# Side-chain swaps in a minibinder against high-potential iron-sulfur protein

The target, high-potential iron-sulfur protein from Pseudomonadota: MNRRHIILQTAGAVALALGGHHAASAAGVKLEESDPTAVSLGYREDTRKVDDKKYPKHAASQNCGGCQLFQGTPQAATAGCPLFAGKQVANGGWCSAWVKKA

The starting minibinder, 91 residues long: SEEERNMFTLFKKMLELRSKLGQLEENGGSERAKRLYRTALKILMHVFIDMYLPDKEREALRLERRKRKAKSYEEAIERLYEFYKFAKENA

Predicted complex (target, then binder):
């Protein structure tokens, strides 16, 4: 049992529990819109489907690919997000915690 | 209610992020990872405040001492969560 592999950071994987692994940590798992945290933050896989009456600060130009918390290149189709334990959020998605990438 | 469940879900997530950040700071995690989790926690705290606290309480929070101490934000959120629960129980 060698936990010398507790690397990482944010690389879209938050499941760095030292416990083993494996595997596929949460980082490999797609975030579902039905996930309780996703529901509480209003996450949608497509920003254009967000209910603007419920989230008046939303604009369709905002998406996960342009979010400060997106753990991938701006062009990656999906990437991890720390708000969802590193689960993969869609580049074109959105949630109410969206913040423009600096 | 569903609103209370969503609020509690976000509160638990803030505690999880704080715990993860503490582990990174204590164990010498990378600067990038620490910065990511500090940012995530800060953002989620603002979302929680915006969603669940009345404007009056948000202003009191700012006036009191959330200003230069990041730990003050977390403490302030916990106090406002308790205030929200108290107000709901007595409404």
């Amino acid at each position: 049992m060698n936990r010398r592999h507790i690397i990482l950071q944010t690389a879209g994987a938050v499941a760095l529990a030292l416990g083993g692994h494996h595997a596929a940590s949460a980082a490999g798992v797609k975030l579902e819109e039905s996930d309780p945290t996703a529901v509480s933050l209003g996450y949608r896989e497509d920003t254009r489907k967000v209910d603007d009456k419920k989230y008046p600060k939303h604009a369709a130009s905002q998406n996960c690919g342009g979010c400060q918390l997106f753990q991938g290149t701006p062009q990656a189709a999906t990437a991890g997000c720390p708000l969802f334990a590193g689960k993969q959020v869609a580049n074109g998605g959105w949630c109410s915690a969206w913040v423009k990438k600096a | 209610s569903e609103e209370e469940r969503n609020m509690f879900t976000l509160f638990k997530k803030m505690l999880e992020l704080r715990s993860k950040l503490g582990q990174l700071e204590e164990n010498g995690g990378s600067e990038r990872a620490k910065r990511l989790y500090r940012t995530a926690l800060k953002i989620l705290m603002h979302v929680f405040i915006d969603m669940y606290l009345p404007d009056k309480e948000r202003e009191a929070l700012r006036l009191e001492r959330r200003k230069r101490k990041a730990k003050s934000y977390e403490e302030a959120i916990e106090r406002l969560y308790e205030f929200y629960k108290f107000a709901k129980e007595n409404a």

On the target, a helix supplies Pro36, Thr37, Ser40 and Leu41, while loops supply a nonpolar surface of Leu69, Pro82, Leu83, Ala97 and Val99, along with polar Lys57, Gln68 and Gln71. Binder helix 1 lies mainly against the helical part, and helix 2 mainly against the loops.

All structures and changes in binding described here are computed, and none is measured. Each variant is built on and compared with the parent sequence, the best design up to that point. Residues belong to the binder unless marked as the target's.

## The target helix and the Gln68 loop

The first variant combines Leu10Val, Phe11Tyr, Arg38Lys and Thr39Arg. Leu10 rests on target Ser40 and Leu41, and Thr39 on target Gln68 and Leu69; the other two have no lasting partner. Predicted binding is greatly improved, and this becomes the parent sequence. The binder shifts, Arg39 hydrogen-bonds to target Gln68, Tyr11 grazes target Arg3 and Arg4, and Val10 only just reaches its partners. Arginine's long, hydrogen-donating side chain plausibly suits the glutamine amide, although its contribution is not isolated.

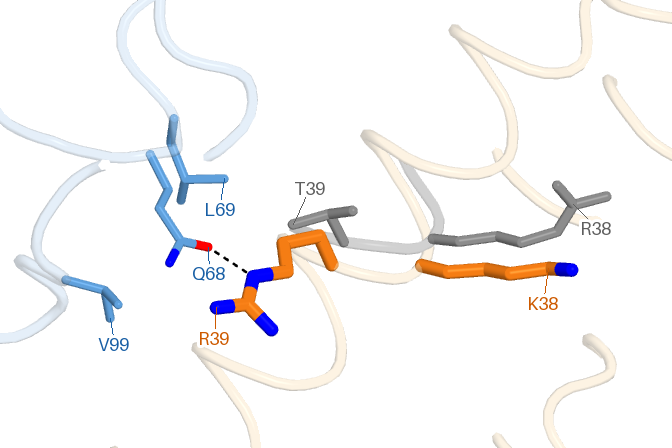
Thr39Arg and Arg38Lys with target Gln68, Leu69 and Val99, the old binder overlaid on the new pose (old side chains gray, new orange, target blue). Each close-up shows one of several predicted models, with close polar atoms joined by dashes; the discussion ignores those that don't recur across predictions.

Phe8Leu, Glu16Gln and Tyr81Lys replace three residues that make no regular contact with the target. The variant comes out far behind in the prediction. In a shifted pose, Leu8 meets target Ile7, and Met51 and Tyr52 gain contacts, while Thr9 leaves target Pro36. These changes do not readily explain so large a loss.

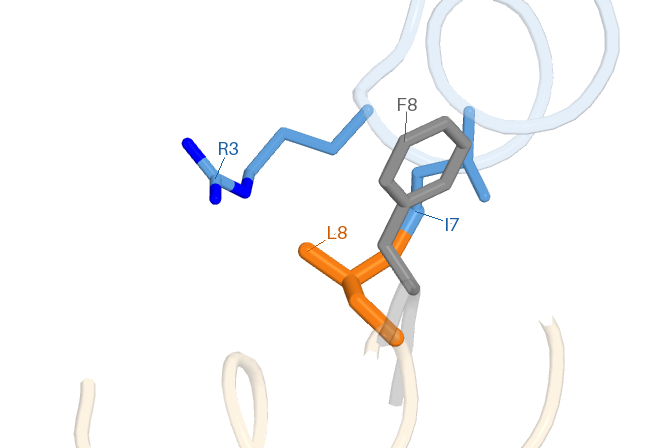
Phe8Leu with target Arg3 and Ile7, the old binder overlaid on the new pose.

The next variant joins Val10Leu and Lys13Val to the noncontacting swaps Phe8Arg and Tyr81Lys. Val10 brushes target Ser40 and Leu41, and Lys13 lies across target Thr37 and Leu83. Predicted binding is reduced. Leu10 restores fuller packing, but Val13 keeps only target Thr37, and the displaced binder loses the salt bridge from Asp50 to target Lys57. The losses may outweigh anything leucine adds.

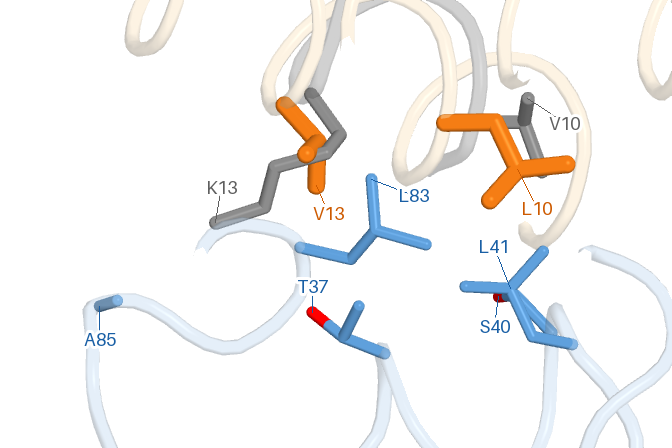
Lys13Val and Val10Leu with target Thr37, Ser40, Leu41 and Leu83.

## The Leu69 and Pro82 surface and its surroundings

Glu16Tyr, Leu36Ile, Arg39Tyr and Glu74Ala are made together. Leu36 spans target Leu69, Gln71 and Pro82, Arg39 bonds to target Gln68, and neither glutamate has a partner. The combination is computed to be strongly unfavorable. The binder moves, with Ile36 retaining only target Pro82 and Tyr16 skimming target Ala85. Tyr39 lies against target Gln68 and Val99 without the hydrogen bond. Losing that bond and part of leucine's coverage is a likely cost.

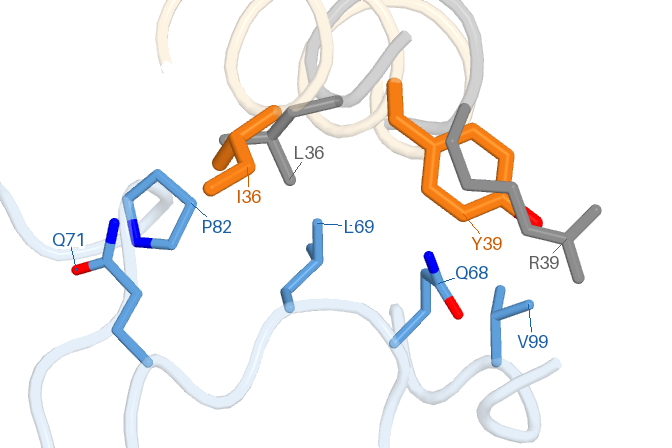
Leu36Ile and Arg39Tyr with target Gln68, Leu69, Gln71, Pro82 and Val99.

Lys12Arg, Leu36Met and Ala40Pro alter a noncontacting lysine, the same leucine, and an alanine seated against target Leu69 and Pro82. Predicted binding falls sharply. Pro40 keeps alanine's partners, but Met36 merely grazes target Gln71, and Thr9, Lys13 and Tyr37 lose contacts as the binder shifts. Proline lacks a backbone amide hydrogen and may distort helix 2.

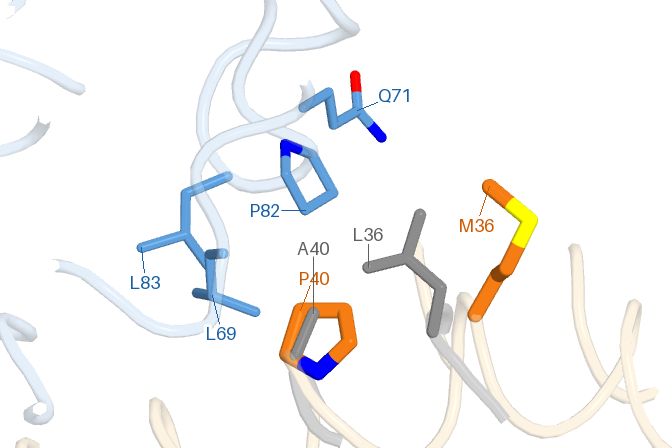
Ala40Pro and Leu36Met with target Leu69, Gln71 and Pro82.

Tyr11His, Glu16Thr and Glu74Ser lie outside the main interface; only Tyr11 reaches the target, lightly, at its Arg3 and Arg4. The prediction puts this variant far behind. None of the new residues holds a contact, although a shift brings Met51 to target Tyr55 and Tyr52 to the backbone of target Ser40. The contacts leave the loss unexplained.

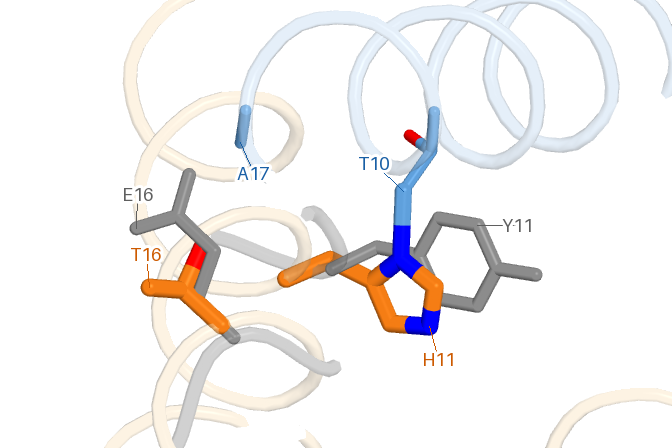
Tyr11His and Glu16Thr with target Thr10 and Ala17, the old binder overlaid on the new pose.

## Around target Leu41, Pro82 and Leu83

Another variant carries Leu44Ala, Asp50Asn, Met51Tyr and, away from the interface, Tyr81Leu. Leu44 covers target Leu41 and Leu83, Asp50 pairs with target Lys57, and Met51 skims target Ser40 and Ser96. Predicted binding is greatly reduced. Ala44 scarcely reaches target Leu83, and the salt bridge disappears, though Tyr51 leans on target Lys57. The binder shifts and trades contacts along helix 1. Removing both nonpolar bulk and a charge pair probably costs more than the new contacts return.

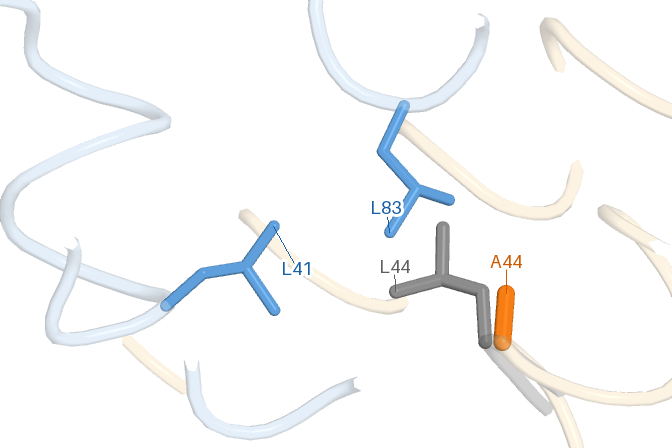
Leu44Ala with target Leu41 and Leu83.

Asn6Thr, Phe8Gln, Leu15Met and Ala40Trp follow. Asn6 meets target Ser40, Phe8 has no partner, Leu15 grazes target Arg4, and Ala40 sits against target Leu69 and Pro82. The set is computed to be highly unfavorable. The binder docks differently, with Trp40 on target Pro82, Ala85 and Gly86, and Thr6 hydrogen-bonded to target Ser96. An indole ring may simply not fit where a methyl group sat.

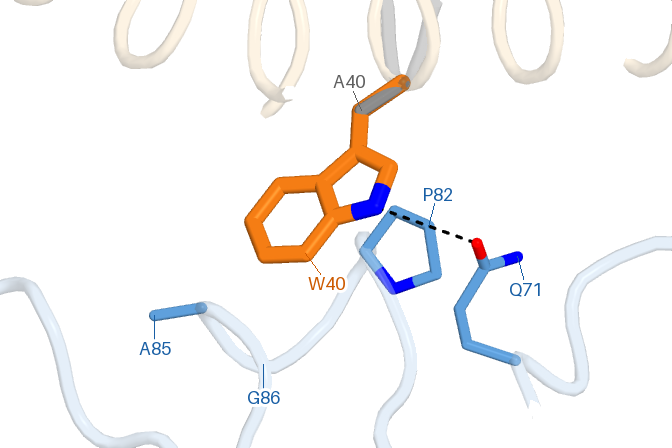
Ala40Trp with target Pro82, Ala85 and Gly86, the old binder overlaid on the new pose.

Val10Leu returns, now with Lys67Phe and Tyr81Phe. Of the old residues, only Val10 touches the target, faintly, at its Ser40 and Leu41. This variant comes out ahead in the prediction and becomes the parent sequence. Leu10 settles against both partners, Val47 gains target Ser96, and Thr9 leaves target Ser40. Leucine's extra reach may help, but the same swap appeared in an earlier losing variant, so its companions matter. Neither phenylalanine contacts the target; they could act through the binder's fold.

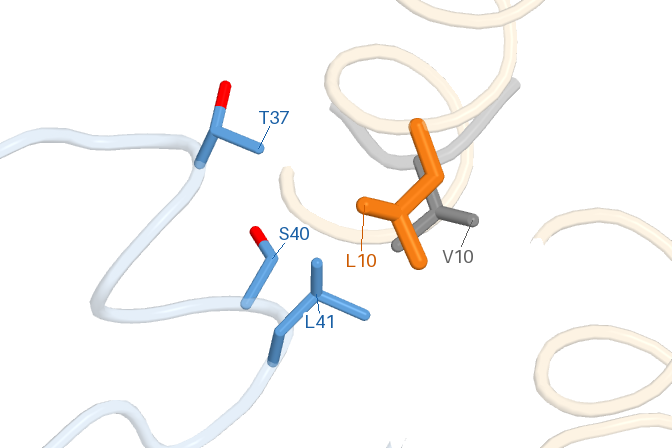
Val10Leu with target Thr37, Ser40 and Leu41.

Thr9Ser, Lys13Tyr, Leu36Met and Ala40Tyr involve both contact helices. Thr9 lies on target Pro36 and Thr37, Lys13 on target Thr37 and Leu83, and Leu36 and Ala40 share target Leu69 and Pro82. Predicted binding drops steeply. In the shifted complex, Ser9 hydrogen-bonds to target Ser40, and Tyr13 to the backbone of target Leu83 and Ala85. Tyr40 meets target Pro82 and Ala85, but Met36 disengages, and Leu17 and Tyr37 leave that proline. The new bonds apparently cannot offset the disturbed packing.

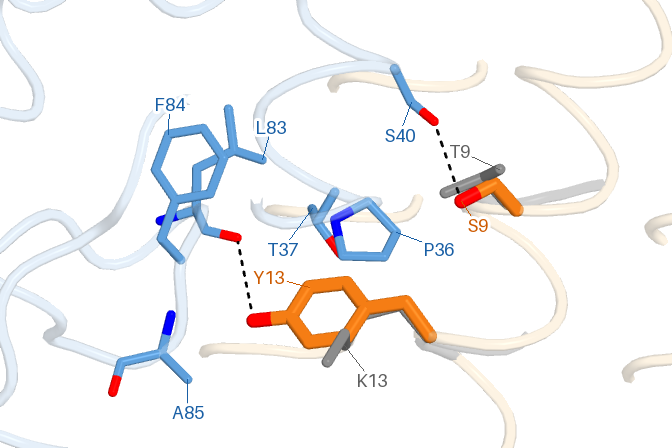
Lys13Tyr and Thr9Ser with target Thr37, Ser40, Leu83 and Ala85, the old binder overlaid on the new pose.

## The nonpolar face of helix 2

Lys13Arg, Ala40Phe, Ile43Met and Asp50Asn are tried together. Ile43 contacts target Leu69, Ala97 and Val99, while the partners of Lys13, Ala40 and Asp50 include target Leu83, Pro82 and Lys57, respectively. The variant is computed to be far less favorable than the parent sequence. It cannot be placed reliably on the target, so crowding at position 40 and loss of the charge pair remain conjectures.

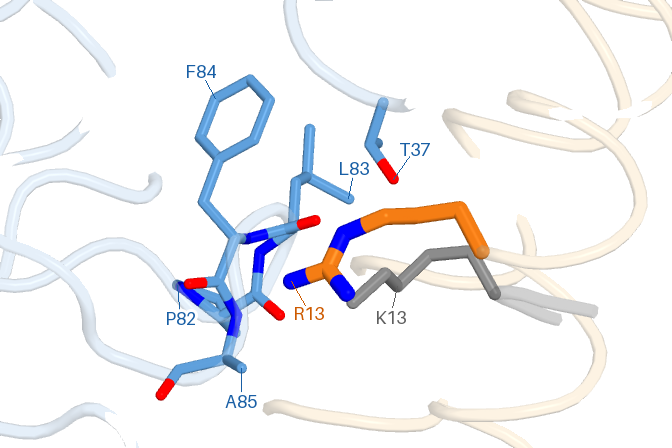
Lys13Arg with target Thr37, Pro82 and Leu83, the variant overlaid on the parent's pose.

Thr9Met, Ala40Met, Ile43Val and Leu44Arg change the threonine beside target Pro36 and the nonpolar row covering target Leu69, Pro82 and Leu83. Predicted binding is much reduced. The binder adopts another placement, with Met40 on target Val14, Val43 on target Thr10, and Met9 and Arg44 unengaged. Added bulk and charge probably make this face a poor match for the original site.

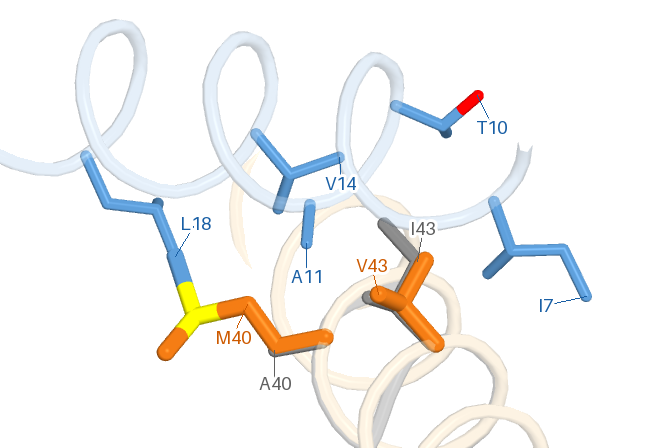
Ile43Val and Ala40Met with target Thr10 and Val14, the old binder overlaid on the new pose.

Leu17Val, Ala40Trp and Ile43Lys replace residues that together cover target Leu69, Pro82, Ala97 and Val99. The variant falls far behind in the prediction. Again the binder relocates: Trp40 meets target Leu18, Lys43 brushes target Val14, and Val17 has no partner. The likely difficulties are accommodating tryptophan and burying lysine's charge against nonpolar side chains.

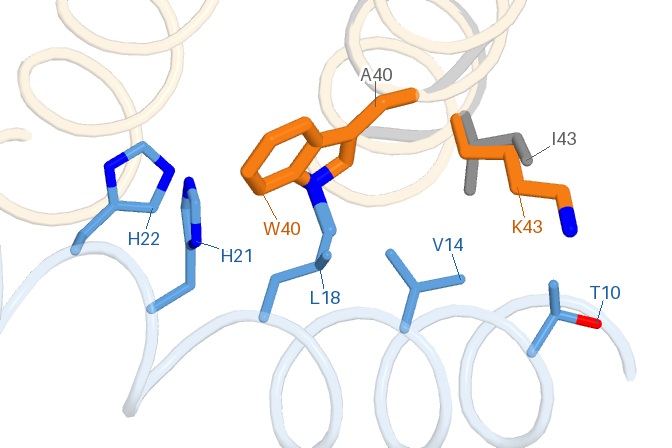
Ala40Trp and Ile43Lys with target Val14 and Leu18, the old binder overlaid on the new pose.

## From target Thr37 across the loops

Thr9Val, Lys13Val and Ala40Ser alter two neighbors of target Thr37 and the alanine on target Leu69 and Pro82. Predicted binding is essentially unchanged, and the parent sequence is kept. Both valines preserve their predecessors' contacts, suggesting that these positions mainly supply packing surface. The new serine, close to alanine in size, retains target Pro82, although Leu36 loses target Leu69 and Tyr37 loses target Pro82.

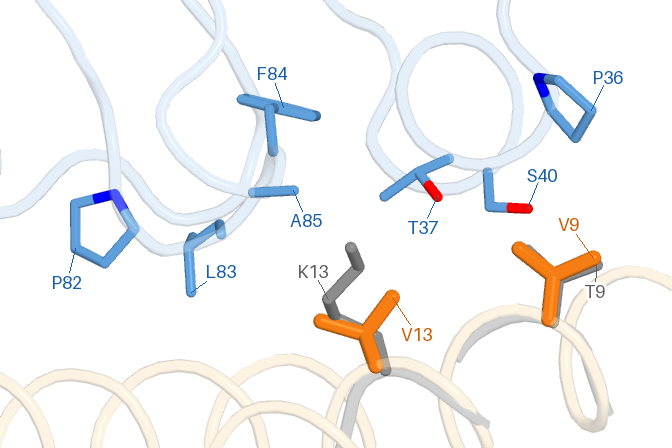
Lys13Val and Thr9Val with target Pro36, Thr37 and Leu83.

Next come Thr9Ser, Tyr37Lys, Arg39Tyr and Met51Ile. Thr9 rests on target Pro36 and Thr37, Tyr37 on target Pro82, and Arg39 bonds to target Gln68; Met51 skims target Ser40 and Ser96. These swaps are computed to be strongly unfavorable. Ser9 makes only glancing contact, Lys37 makes none, and Ile51 behaves like methionine. Tyr39 touches target Gln68 and Leu69 without a hydrogen bond, while Leu36 and Ala40 lose that leucine. The missing bond and thinner packing may both contribute.

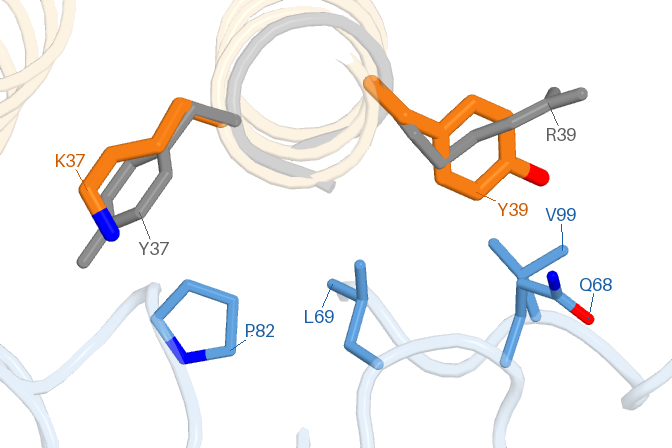
Arg39Tyr and Tyr37Lys with target Gln68, Leu69 and Pro82.

Asn6Gln, Leu44Ile and Val47Asp affect, respectively, a hydrogen bond to target Ser40, contact with target Leu41 and Leu83, and contact with target Ser96 and Ala97. The variant comes out about level in the prediction and is not carried forward. Asp47 forms a salt bridge with target Lys57 and hydrogen bonds to target Ser96 and the backbone of target Ala97. However, Asp50 gives up its bridge, Gln6 lacks the hydrogen bond, and Ile44, Leu36 and Tyr37 lose packing. Gains and losses appear to cancel.

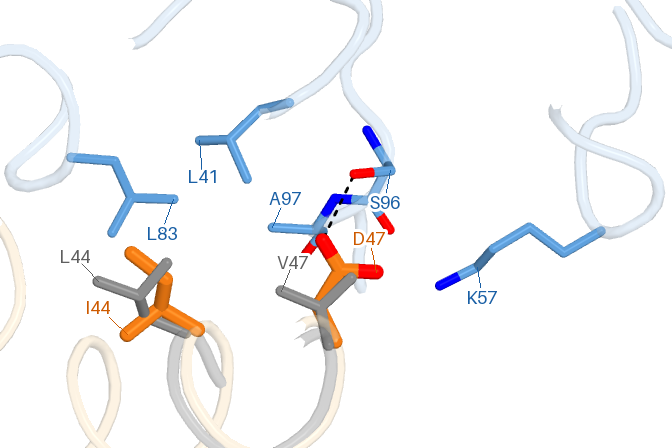
Val47Asp and Leu44Ile with target Leu41, Lys57, Leu83, Ser96 and Ala97.

Leu17Lys, Leu36Ala, Arg39Lys and Ala40Glu replace three residues surrounding target Pro82 and the arginine bonded to target Gln68. Predicted binding is greatly reduced. No dependable model of the complex emerges, but placing charges against a nonpolar patch while shortening Leu36 is a plausible cause.

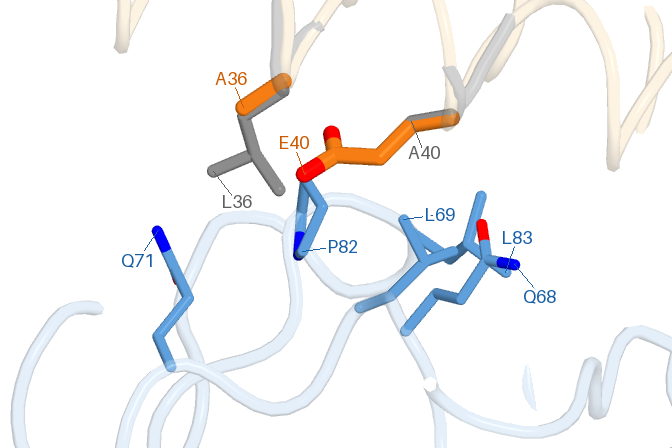
Ala40Glu and Leu36Ala with target Leu69, Gln71 and Pro82, the variant overlaid on the parent's pose.

## The whole interface

The best design overall is the Val10Leu, Lys67Phe, Tyr81Phe variant: SEEERNMFTLYKKMLELRSKLGQLEENGGSERAKRLYKRALKILMHVFIDMYLPDKEREALRLERRFRKAKSYEEAIERLFEFYKFAKENA

It differs from the start by Phe11Tyr, Arg38Lys, Thr39Arg, Lys67Phe and Tyr81Phe, position 10 having returned to leucine. Its interface is modelled with confidence, and its predicted binding is far better than that of the starting design.

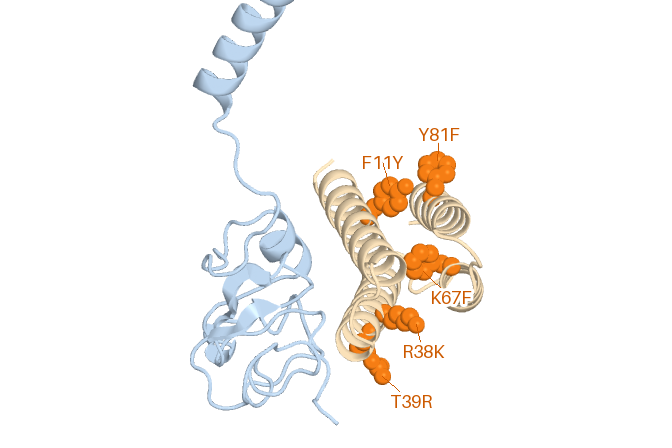
The final complex, with the target pale blue, the binder pale orange and side chains that differ from the start as orange spheres.

The predictions favor a closely fitted nonpolar face. Leu17, Leu36, Tyr37 and Ala40 gather around target Pro82, Ile43 covers target Leu69, Ala97 and Val99, and Leu10 and Leu44 meet target Leu41. They also favor polar partners around this face: Arg39 for target Gln68, a carboxylate at position 50 or perhaps 47 for target Lys57, and an amide at position 6 beside target Ser40. Positions 9 and 13 appear to need packing surface, which valine can supply in some combinations.

Because the swaps come in groups, each preference is an inference. The most consistent is to keep position 40 small: serine is tolerated, whereas every variant with proline or a larger residue there falls far behind in the prediction. The predictions also argue against tyrosine at 39, replacing Leu36, shrinking Leu44 to alanine, and introducing charge at positions 17, 37, 40, 43 or 44.